Q: Which surface of the target does this antibody Fv cover? The target is a lipocalin-like domain-containing protein from Cytophagales.
Target sequence: MSASHTWAQTGPAKKAQQLTPYELLQGVWATSKEENAVFWVRGSSLYYTDFQDTPVRYSITASKLTIYNEGTPSTSRIKKLTKDSLVYVNEFGFVGRMYKRK
Starting Fv, heavy and light chains: VH: QVQLVQSGAEVKKPGSSVKVSCKASGGTFSNYLVGWVRQAPGQGLEWVGSVLLLVRGRNYARKFQGRVTITADKSSNIAYMELTSLRFEDTAVYYCARFGGVRVKDGDSEPYGIMVVWGQGTTVTVSS VL: QSALTQPPSASGSPGQSVTISCTGTYNDSGEIEPVSWYQQHAGKVPKLMIFEDNKRPSGVPDRFSGSKSGNTASLTVSGLQAEDEADYYCSSVDDSIDEAVFGGGTKLTVL

Predicted complex (target, then binder):
Amino acid sequence: MSASHTWAQTGPAKKAQQLTPYELLQGVWATSKEENAVFWVRGSSLYYTDFQDTPVRYSITASKLTIYNEGTPSTSRIKKLTKDSLVYVNEFGFVGRMYKRK
Amino acid sequence: QVQLVQSGAEVKKPGSSVKVSCKASGGTFSNYLVGWVRQAPGQGLEWVGSVLLLVRGRNYARKFQGRVTITADKSSNIAYMELTSLRFEDTAVYYCARFGGVRVKDGDSEPYGIMVVWGQGTTVTVSS
Amino acid sequence: QSALTQPPSASGSPGQSVTISCTGTYNDSGEIEPVSWYQQHAGKVPKLMIFEDNKRPSGVPDRFSGSKSGNTASLTVSGLQAEDEADYYCSSVDDSIDEAVFGGGTKLTVL
């Protein structure tokens, strides 16, 4: 086991289904469950529905989502991220709400 | 470089509607959030709502729920705010603003460029 | 009134420092949500001075600084100049309703 990999099983069996922010963000997102998707995330790339040919990069932690749009990166504080919901507040105080499509 | 030009002043009767436009020139709305702020005479600033075009995200202040619609057209670089069922207290200057910066230099020492660009404001007067 | 409370006025003489407060409600972490500060001269459009509590956009003089402690944010204007006479608004999220709000504004007078 390499030193850079925390393969040691410190309590993971009881929490094996707890997903990282990266994993929770994967999928297709819309502004409501009834509306068409507006972006999707696959791996380290984010695809806007209206701009599918120009995916952007992002980074994510438990508390922050940064999208590297053309120009200055857009950083938001994550208020909620679950397998099917995302609530964020951007650096100017605007609140966004997204729902994952199945 | 980027300028936001709003539509002209409006005089409206109570119960009618107004639609204010905000056009970006020398830049675009497509990667940015567009916010709408109003200011009644002698009063402070007040958020009306916003749109993030890339994800069609819209957020309206609760005070305006049901009476406001904020949209943007990526192809024309025009954002709109429509307010219906106008009341005397809706008399205000309505501002659009584009939120989000652009890099001023490649690989630069200035991580934060111009973060907000404002339109000149649109005066809406509700009068009988 | 607004969920963000500002003093209605503040004043100082040229060269002094003035601090304008902005008090809100606590979020789930026991702090006010990130705060922005806007300056507005009479008859002019607003200008963003501070975002994310303490960050200055390009073109804002470094004599404008922001800070936050608990549920209170502060804008400090040091080396006060006549051109700093304006209205100042804080903005943040009212955590009880998840909505962006402005404070009531502070009229800064340079004596």
């Amino acid at each position: 086991m390499s030193a850079s990999h925390t393969w040691a099983q410190t309590g993971p069996a009881k929490k094996a289904q707890q997903l990282t922010p990266y994993e929770l963000l994967q999928g297709v997102w819309a502004t409501s469950k009834e509306e068409n998707a507006v972006f999707w995330v696959r791996g380290s790339s984010l695809y806007y529905t209206d701009f599918q040919d120009t995916p952007v990069r992002y980074s994510i932690t438990a508390s922050k989502l940064t999208i590297y749009n053309e120009g200055t990166p857009s950083t938001s504080r994550i208020k909620k991220l679950t397998k099917d919901s995302l609530v964020y507040v951007n650096e100017f105080g605007f609140v966004g709400r997204m729902y994952k499509r199945k | 470089q980027v300028q936001l030009v709003q539509s002209g002043a409006e005089v409206k009767k109570p119960g009618s509607s107004v639609k204010v436009s905000c056009k970006a020139s020398g830049g675009t709305f497509s990667n940015y959030l567009v916010g709408w702020v109003r200011q009644a005479p002698g009063q402070g600033l007040e958020w009306v709502g916003s749109v993030l075009l890339l994800v069609r995200g819209r957020n309206y202040a609760r005070k305006f729920q049901g009476r406001v619609t904020i949209t943007a057209d990526k192809s024309s670089n025009i954002a709109y705010m429509e307010l219906t069922s106008l009341r005397f207290e809706d008399t205000a200057v309505y501002y659009c603003a584009r939120f989000g910066g652009v890099r001023v230099k490649d690989g630069d020492s200035e991580p934060y460029g111009i973060m907000v660009v404002w339109g000149q404001g649109t005066t809406v007067t509700v009068s009988s | 009134q607004s969920a963000l409370t500002q003093p209605p006025s503040a004043s100082g003489s040229p060269g002094q420092s003035v601090t304008i407060s902005c008090t809100g409600t606590y979020n789930d972490s026991g702090e006010i949500e990130p705060v922005s500060w806007y300056q507005q001269h009479a008859g002019k459009v607003p200008k963003l001075m501070i975002f994310e509590d303490n960050k200055r956009p390009s073109g804002v003089p470094d004599r404008f600084s922001g800070s936050k402690s608990g549920n209170t944010a502060s804008l400090t204007v040091s080396g006060l100049q006549a051109e700093d006479e304006a209205d100042y608004y804080c903005s943040s999220v009212d955590d009880s309703i998840d909505e962006a709000v402005f404070g009531g504004g502070t009229k800064l007078t340079v004596l």

A: It covers a strand-rich face with a greasy centre and charged edges. Target F92 and F94 form the centre, mostly under the heavy chain, with V89 and V95 close by under the light chain. On the heavy-chain side lie target V38, F39, Y48 and F51, beside the acidic D50. On the light-chain side lie the basic R77 and K79. Binder residues carry the prefix H: or L: and are numbered sequentially along each chain. Everything said here about structure or outcome is a model's prediction, not a laboratory measurement.

Q: Start with H:F99→Y, in CDR-H3. F99 sits against target F92 and F94. Does the substitution compromise recognition of the target?

A: Yes, recognition is predicted to be compromised, and the parent sequence stays as it is. The model no longer places Y99 confidently against the target. The ring is kept, so the added hydroxyl is the likely problem: it brings polarity to a spot between two phenylalanines.

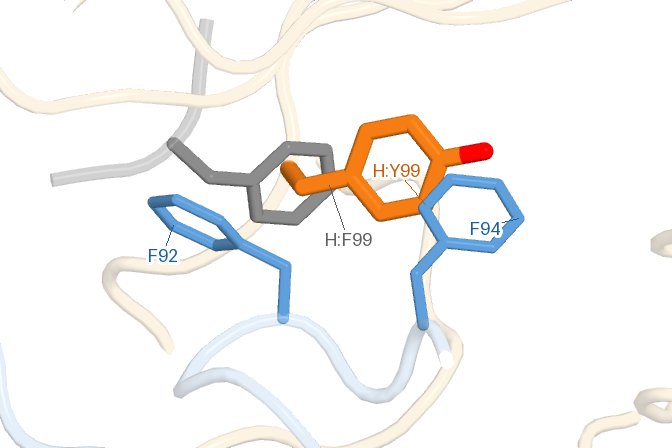
Close-up of H:F99→Y with target F92 and F94, the old side chain in gray, the new one in orange and the target's residues in blue. Throughout, dashed lines are the polar contacts of just the one model drawn; some don't hold up in repeat predictions, and the text doesn't count them.

Q: Next, H:F99→S, H:G100→I and L:E33→N together. F99 has the contacts just described, its neighbour G100 only grazes target F92, and E33 in CDR-L1 forms a salt bridge with target R77. Is this variant expected to keep, gain or lose binding?

A: It is likely to lose binding, so none of the three is carried forward. No trustworthy placement remains for any of the new residues. Serine gives up the aromatic ring and asparagine gives up the negative charge, which may both hurt, but the variant cannot say which substitution matters most.

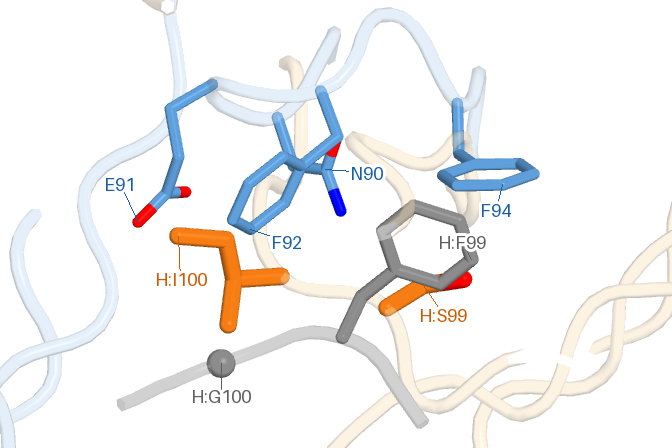
Close-up of H:F99→S and H:G100→I, with the variant laid onto the earlier design's pose and target N90, E91, F92 and F94 drawn.

Q: What happens to binding if we go with H:S30→R and L:A100→N? S30, in CDR-H1, has no lasting contact with the target, and A100, in CDR-L3, only brushes target G93.

A: It improves by a wide margin in the predictions, and both substitutions join the parent sequence. R30 now lies against target F51. The side chain of N100 hydrogen-bonds to the backbone of target G93 and V95 and rests on F94. Two residues that did little now do something, which probably helps, though their shares can't be separated.

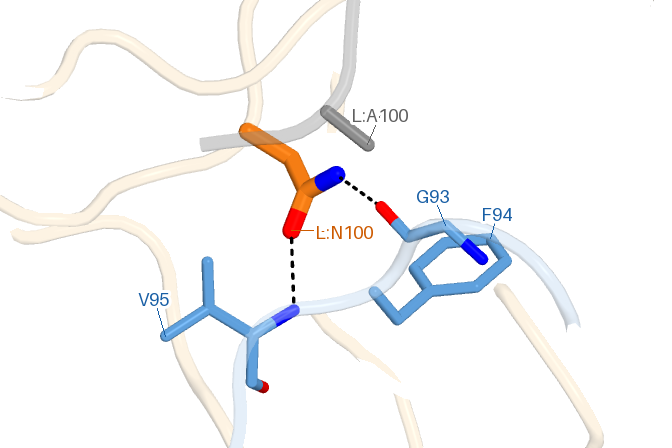
Close-up of L:A100→N with target G93, F94 and V95.

Q: True or false: H:I114→V would cost the binder some of its binding to the target. In the new parent sequence, I114, late in CDR-H3, rests on target F92.

A: True; a large loss is predicted, and I114 stays. The model has no reliable position for V114. Valine is slightly smaller and just as greasy, so it may fill the space by F92 less well, but the contacts don't explain so large a drop.

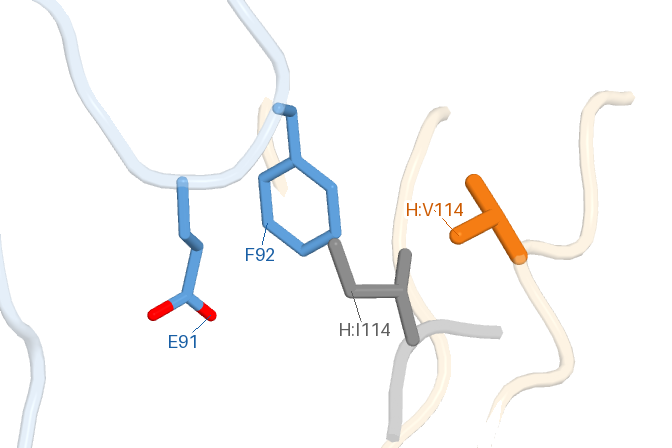
Close-up of H:I114→V with target E91 and F92.

Q: Does L:E33→F compromise recognition? E33 now forms salt bridges with both target R77 and K79.

A: No, recognition is predicted to improve greatly, and F33 enters the parent sequence. The salt bridges go, and the new ring lies against target V89 and K79 instead. A greasy side chain beside V89 may be worth more here than the charge it replaces. Contacts shift elsewhere too: H:V55 reaches target V38 and M98, while H:L33 and H:I114 let go of F92.

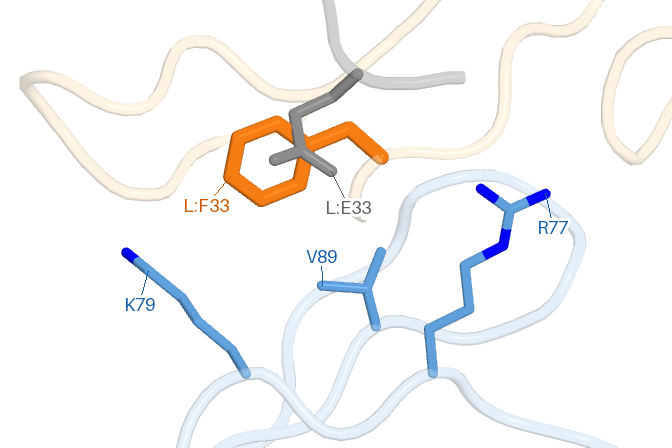
Close-up of L:E33→F with target R77, K79 and V89.

Q: Now H:G101→F with L:F51→Y. The backbone of G101, in CDR-H3, hydrogen-bonds to target T72, and F51, a framework residue beside CDR-L2, rests on target F92. Is the variant expected to keep, gain or lose binding?

A: It is likely to lose binding, and both parent residues stay. F101 does find a surface, against target E91 and F92, but its hydrogen bond to T72 is gone. Y51 has no lasting contact, and H:M115 also leaves F92. The bulky newcomer apparently doesn't repay these losses, though the pair can't be untangled.

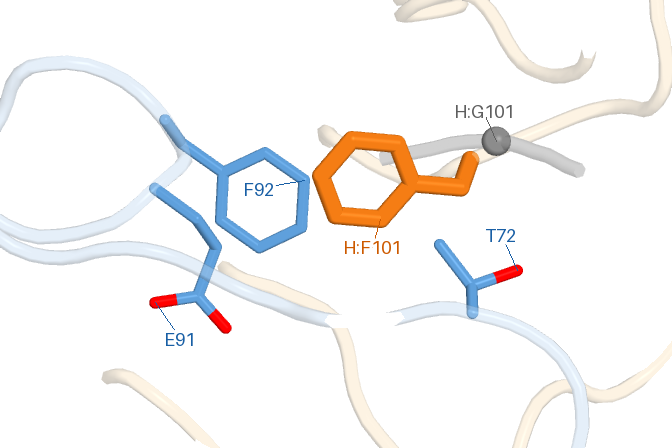
Close-up of H:G101→F with target T72, E91 and F92.

Q: What happens to binding if we go with H:R30→S and L:N100→L? R30 lies against target F51. The side chain of N100 now hydrogen-bonds to the backbone of target F92, and it touches G93.

A: It gets much weaker, according to the model, so R30 and N100 both remain. Neither new residue has a dependable placement. Leucine's side chain can't hydrogen-bond, and serine is far shorter than arginine; either change could contribute.

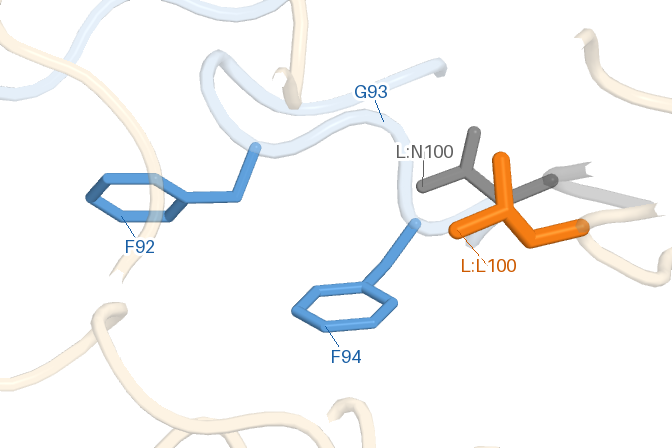
Close-up of L:N100→L with target F92, G93 and F94.

Q: True or false: H:F99→D would cost the binder some of its binding. F99 still sits against target F92 and F94.

A: True, with a large predicted loss, and F99 is kept. The model finds no convincing position for D99. A charged, polar side chain is a poor match for two phenylalanines, which is the likely reason.

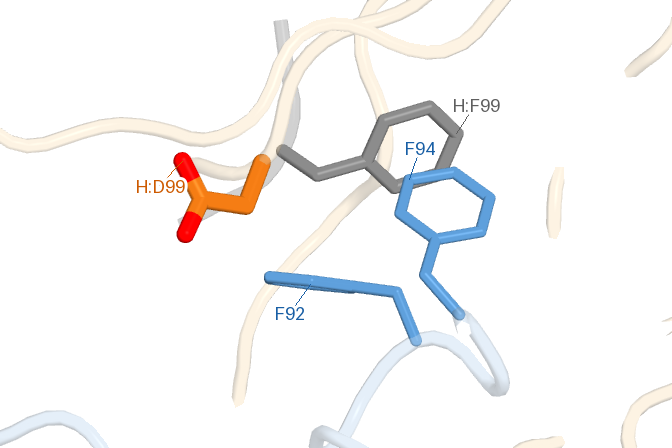
Close-up of H:F99→D with target F92 and F94.

Q: Does L:D95→F compromise recognition? D95, in CDR-L3, forms a salt bridge with target K79.

A: Yes, the predictions have recognition compromised, and D95 stays. F95 merely grazes K79. It has no charge to pair with the lysine, and losing that pairing probably accounts for the result.

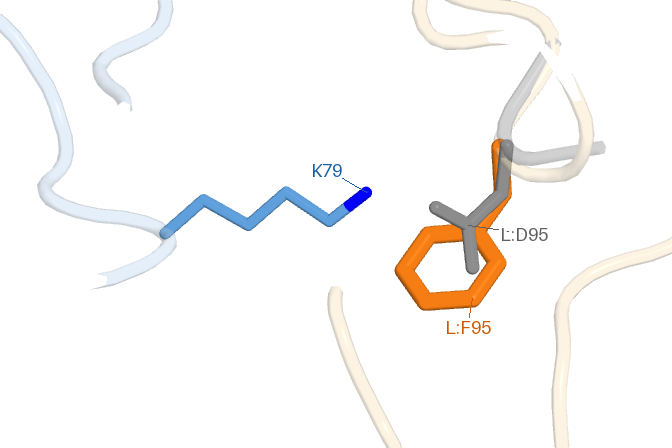
Close-up of L:D95→F with target K79.

Q: Next come H:L54→E, L:F51→M and L:D95→S. L54, in CDR-H2, rests on target Y48 and F51; L:F51 rests on target F92; D95 pairs with K79. Is the variant expected to keep, gain or lose binding?

A: It is likely to lose binding, by a large margin, so the parent sequence is unchanged. E54 brings a negative charge close to target D50, which should repel it. M51 still covers E91 and F92. S95 keeps only a backbone hydrogen bond to K79, without the salt bridge. The repulsion and the lost charge pair are both plausible causes, but they arrive together.

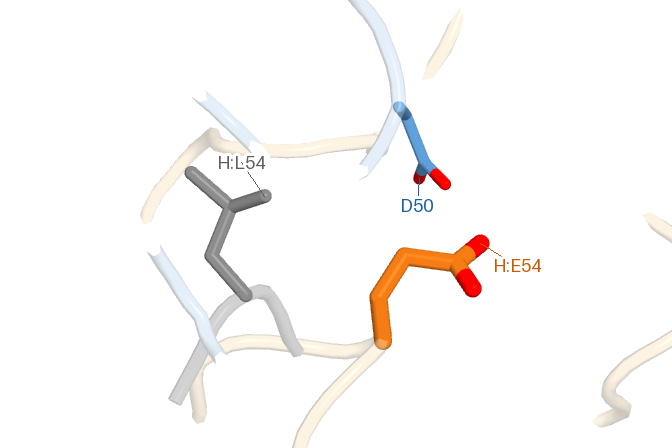
Close-up of H:L54→E with target D50, the old binder laid onto the new pose.

Q: What happens to binding if we go with H:L52→D, H:D106→K and L:E31→D? L52, in CDR-H2, and D106, in CDR-H3, have no lasting contact with the target. E31, in CDR-L1, makes a backbone hydrogen bond to target R77.

A: It improves, the model predicts, and all three enter the parent sequence. K106 settles against target E70, where opposite charges should suit each other. D31 keeps the backbone bond and adds a salt bridge with R77. D52 still touches nothing, so its contribution is unclear, and the gain belongs to the group.

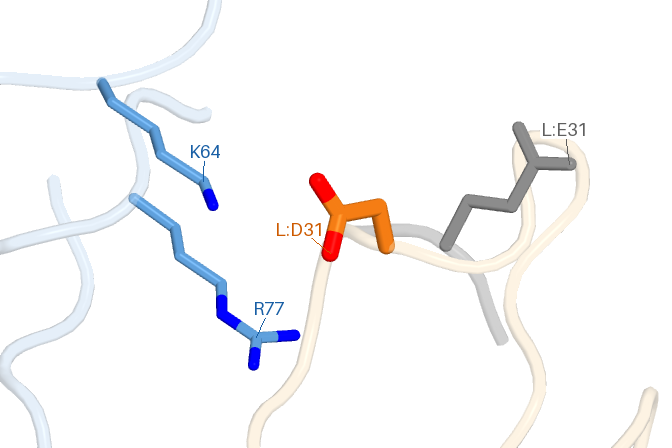
Close-up of L:E31→D with target K64 and R77.

Q: True or false: H:R56→I, H:R103→M and L:F33→T would cost the binder some of its binding. R56, in CDR-H2, pairs with target D50 and touches V38. R103, in CDR-H3, lies against target E70 and bonds to it backbone to backbone. F33 now has only light contact with R77 and V89.

A: True, and the predicted loss is large; all three parent residues stay. I56 keeps V38 but can't pair with D50. M103 and T33 have no lasting contact, and L:D31 loses its salt bridge with R77. Losing positive charge near D50 and E70 is a likely factor, shared among several changes.

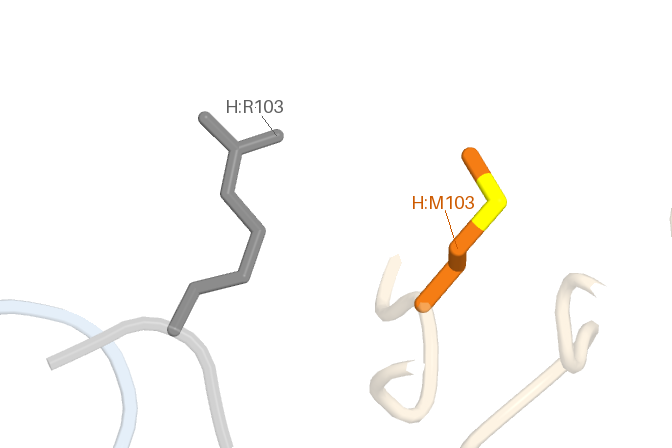
Close-up of H:R103→M, the old binder laid onto the new pose, with no target residue close enough to be drawn.

Q: Does H:R56→I with L:D98→N compromise recognition? R56 has the contacts just given. D98, in CDR-L3, forms salt bridges with target K79 and R97, plus a backbone hydrogen bond to R97.

A: Yes, recognition is predicted to be badly compromised, and R56 and D98 stay. I56 only skims target T31, E35 and V38. N98 still hydrogen-bonds to K79 and keeps the backbone bond to R97, but without a charge it forms no salt bridge. Charge pairs vanish at both ends of the interface, which probably hurts, in unknown proportions.

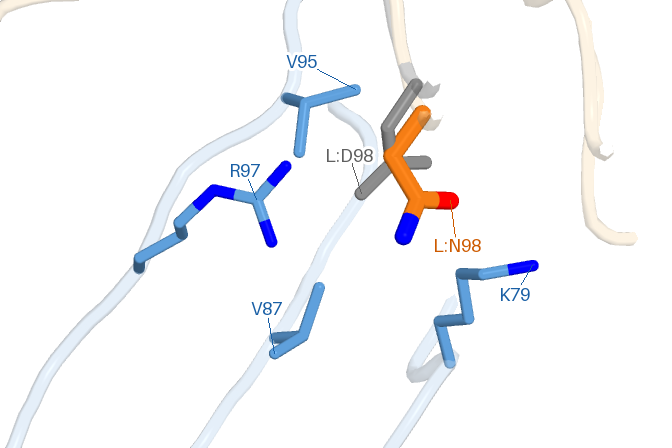
Close-up of L:D98→N with target K79, V87, V95 and R97.

Q: Now H:R56→V, H:N59→I and L:F51→R. R56 is as before. The side chain of N59, in CDR-H2, hydrogen-bonds to the backbone of target V95 and to R97. L:F51 covers target E91 and F92. Is the variant expected to keep, gain or lose binding?

A: It is likely to lose binding, again by a large margin, and nothing is carried forward. V56 just grazes target T31, I59 touches V95 without its hydrogen bonds, and R51 has only slight contact with E91. Uncharged or greasy side chains can't replace the polar links of R56 and N59, a plausible cause, but the three aren't separable.

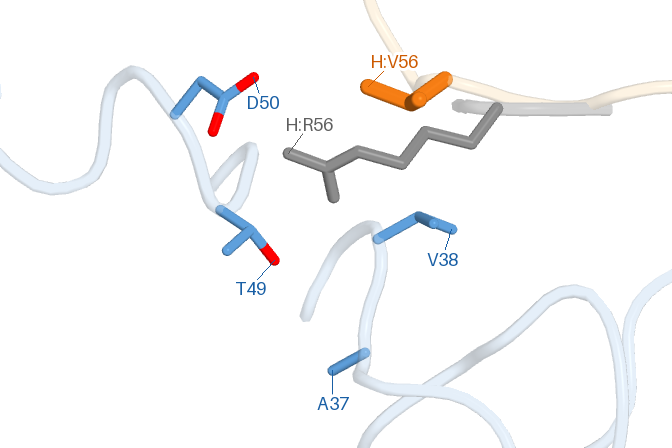
Close-up of H:R56→V with target A37, V38, T49 and D50.

Q: Which sequence is the overall best, then?

A: The parent sequence as it now stands, with H:S30→R, H:L52→D, H:D106→K, L:E31→D, L:E33→F and L:A100→N. It is predicted to be far better than the start, with a confidently modelled interface.
Final Fv, heavy and light chains: VH: QVQLVQSGAEVKKPGSSVKVSCKASGGTFRNYLVGWVRQAPGQGLEWVGSVDLLVRGRNYARKFQGRVTITADKSSNIAYMELTSLRFEDTAVYYCARFGGVRVKKGDSEPYGIMVVWGQGTTVTVSS VL: QSALTQPPSASGSPGQSVTISCTGTYNDSGDIFPVSWYQQHAGKVPKLMIFEDNKRPSGVPDRFSGSKSGNTASLTVSGLQAEDEADYYCSSVDDSIDENVFGGGTKLTVL

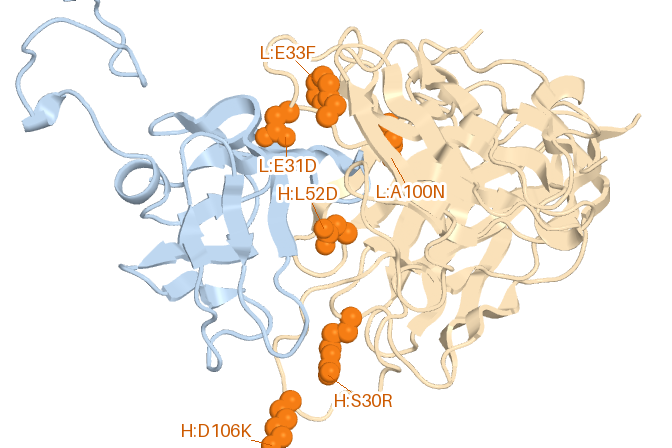
The whole final complex, target in pale blue and binder in pale orange, with the side chains that differ from the start as orange spheres.

Q: What does this target want from a binder?

A: The predictions favor a greasy centre ringed by matched charges. At the centre, H:99 should be phenylalanine: tyrosine and aspartate each fail there alone. H:I114 also looks worth keeping, though the contacts don't say why valine fares so badly. L:33 favors phenylalanine over glutamate. L:F51 looks best left alone, since tyrosine, methionine and arginine all appear in losing groups.

At the edges, charge should oppose charge. L:D95 pairs with target K79, and replacing it with phenylalanine alone weakens predicted binding. L:D98 and L:D31 reach the target's basic residues in the same way, but their evidence comes from grouped substitutions. Facing target D50, H:R56 appears valuable: every variant that replaces it with isoleucine or valine loses heavily, always alongside other changes. H:K106 near E70 fits the same pattern.

Polar side chains help where they meet backbone, as L:N100 and H:N59 do, again with shared evidence. What to avoid is polarity or charge against F92 and F94, acid near D50, and greasy replacements for residues that hold a salt bridge. The exception is L:33, where the ring is predicted to outdo the charge.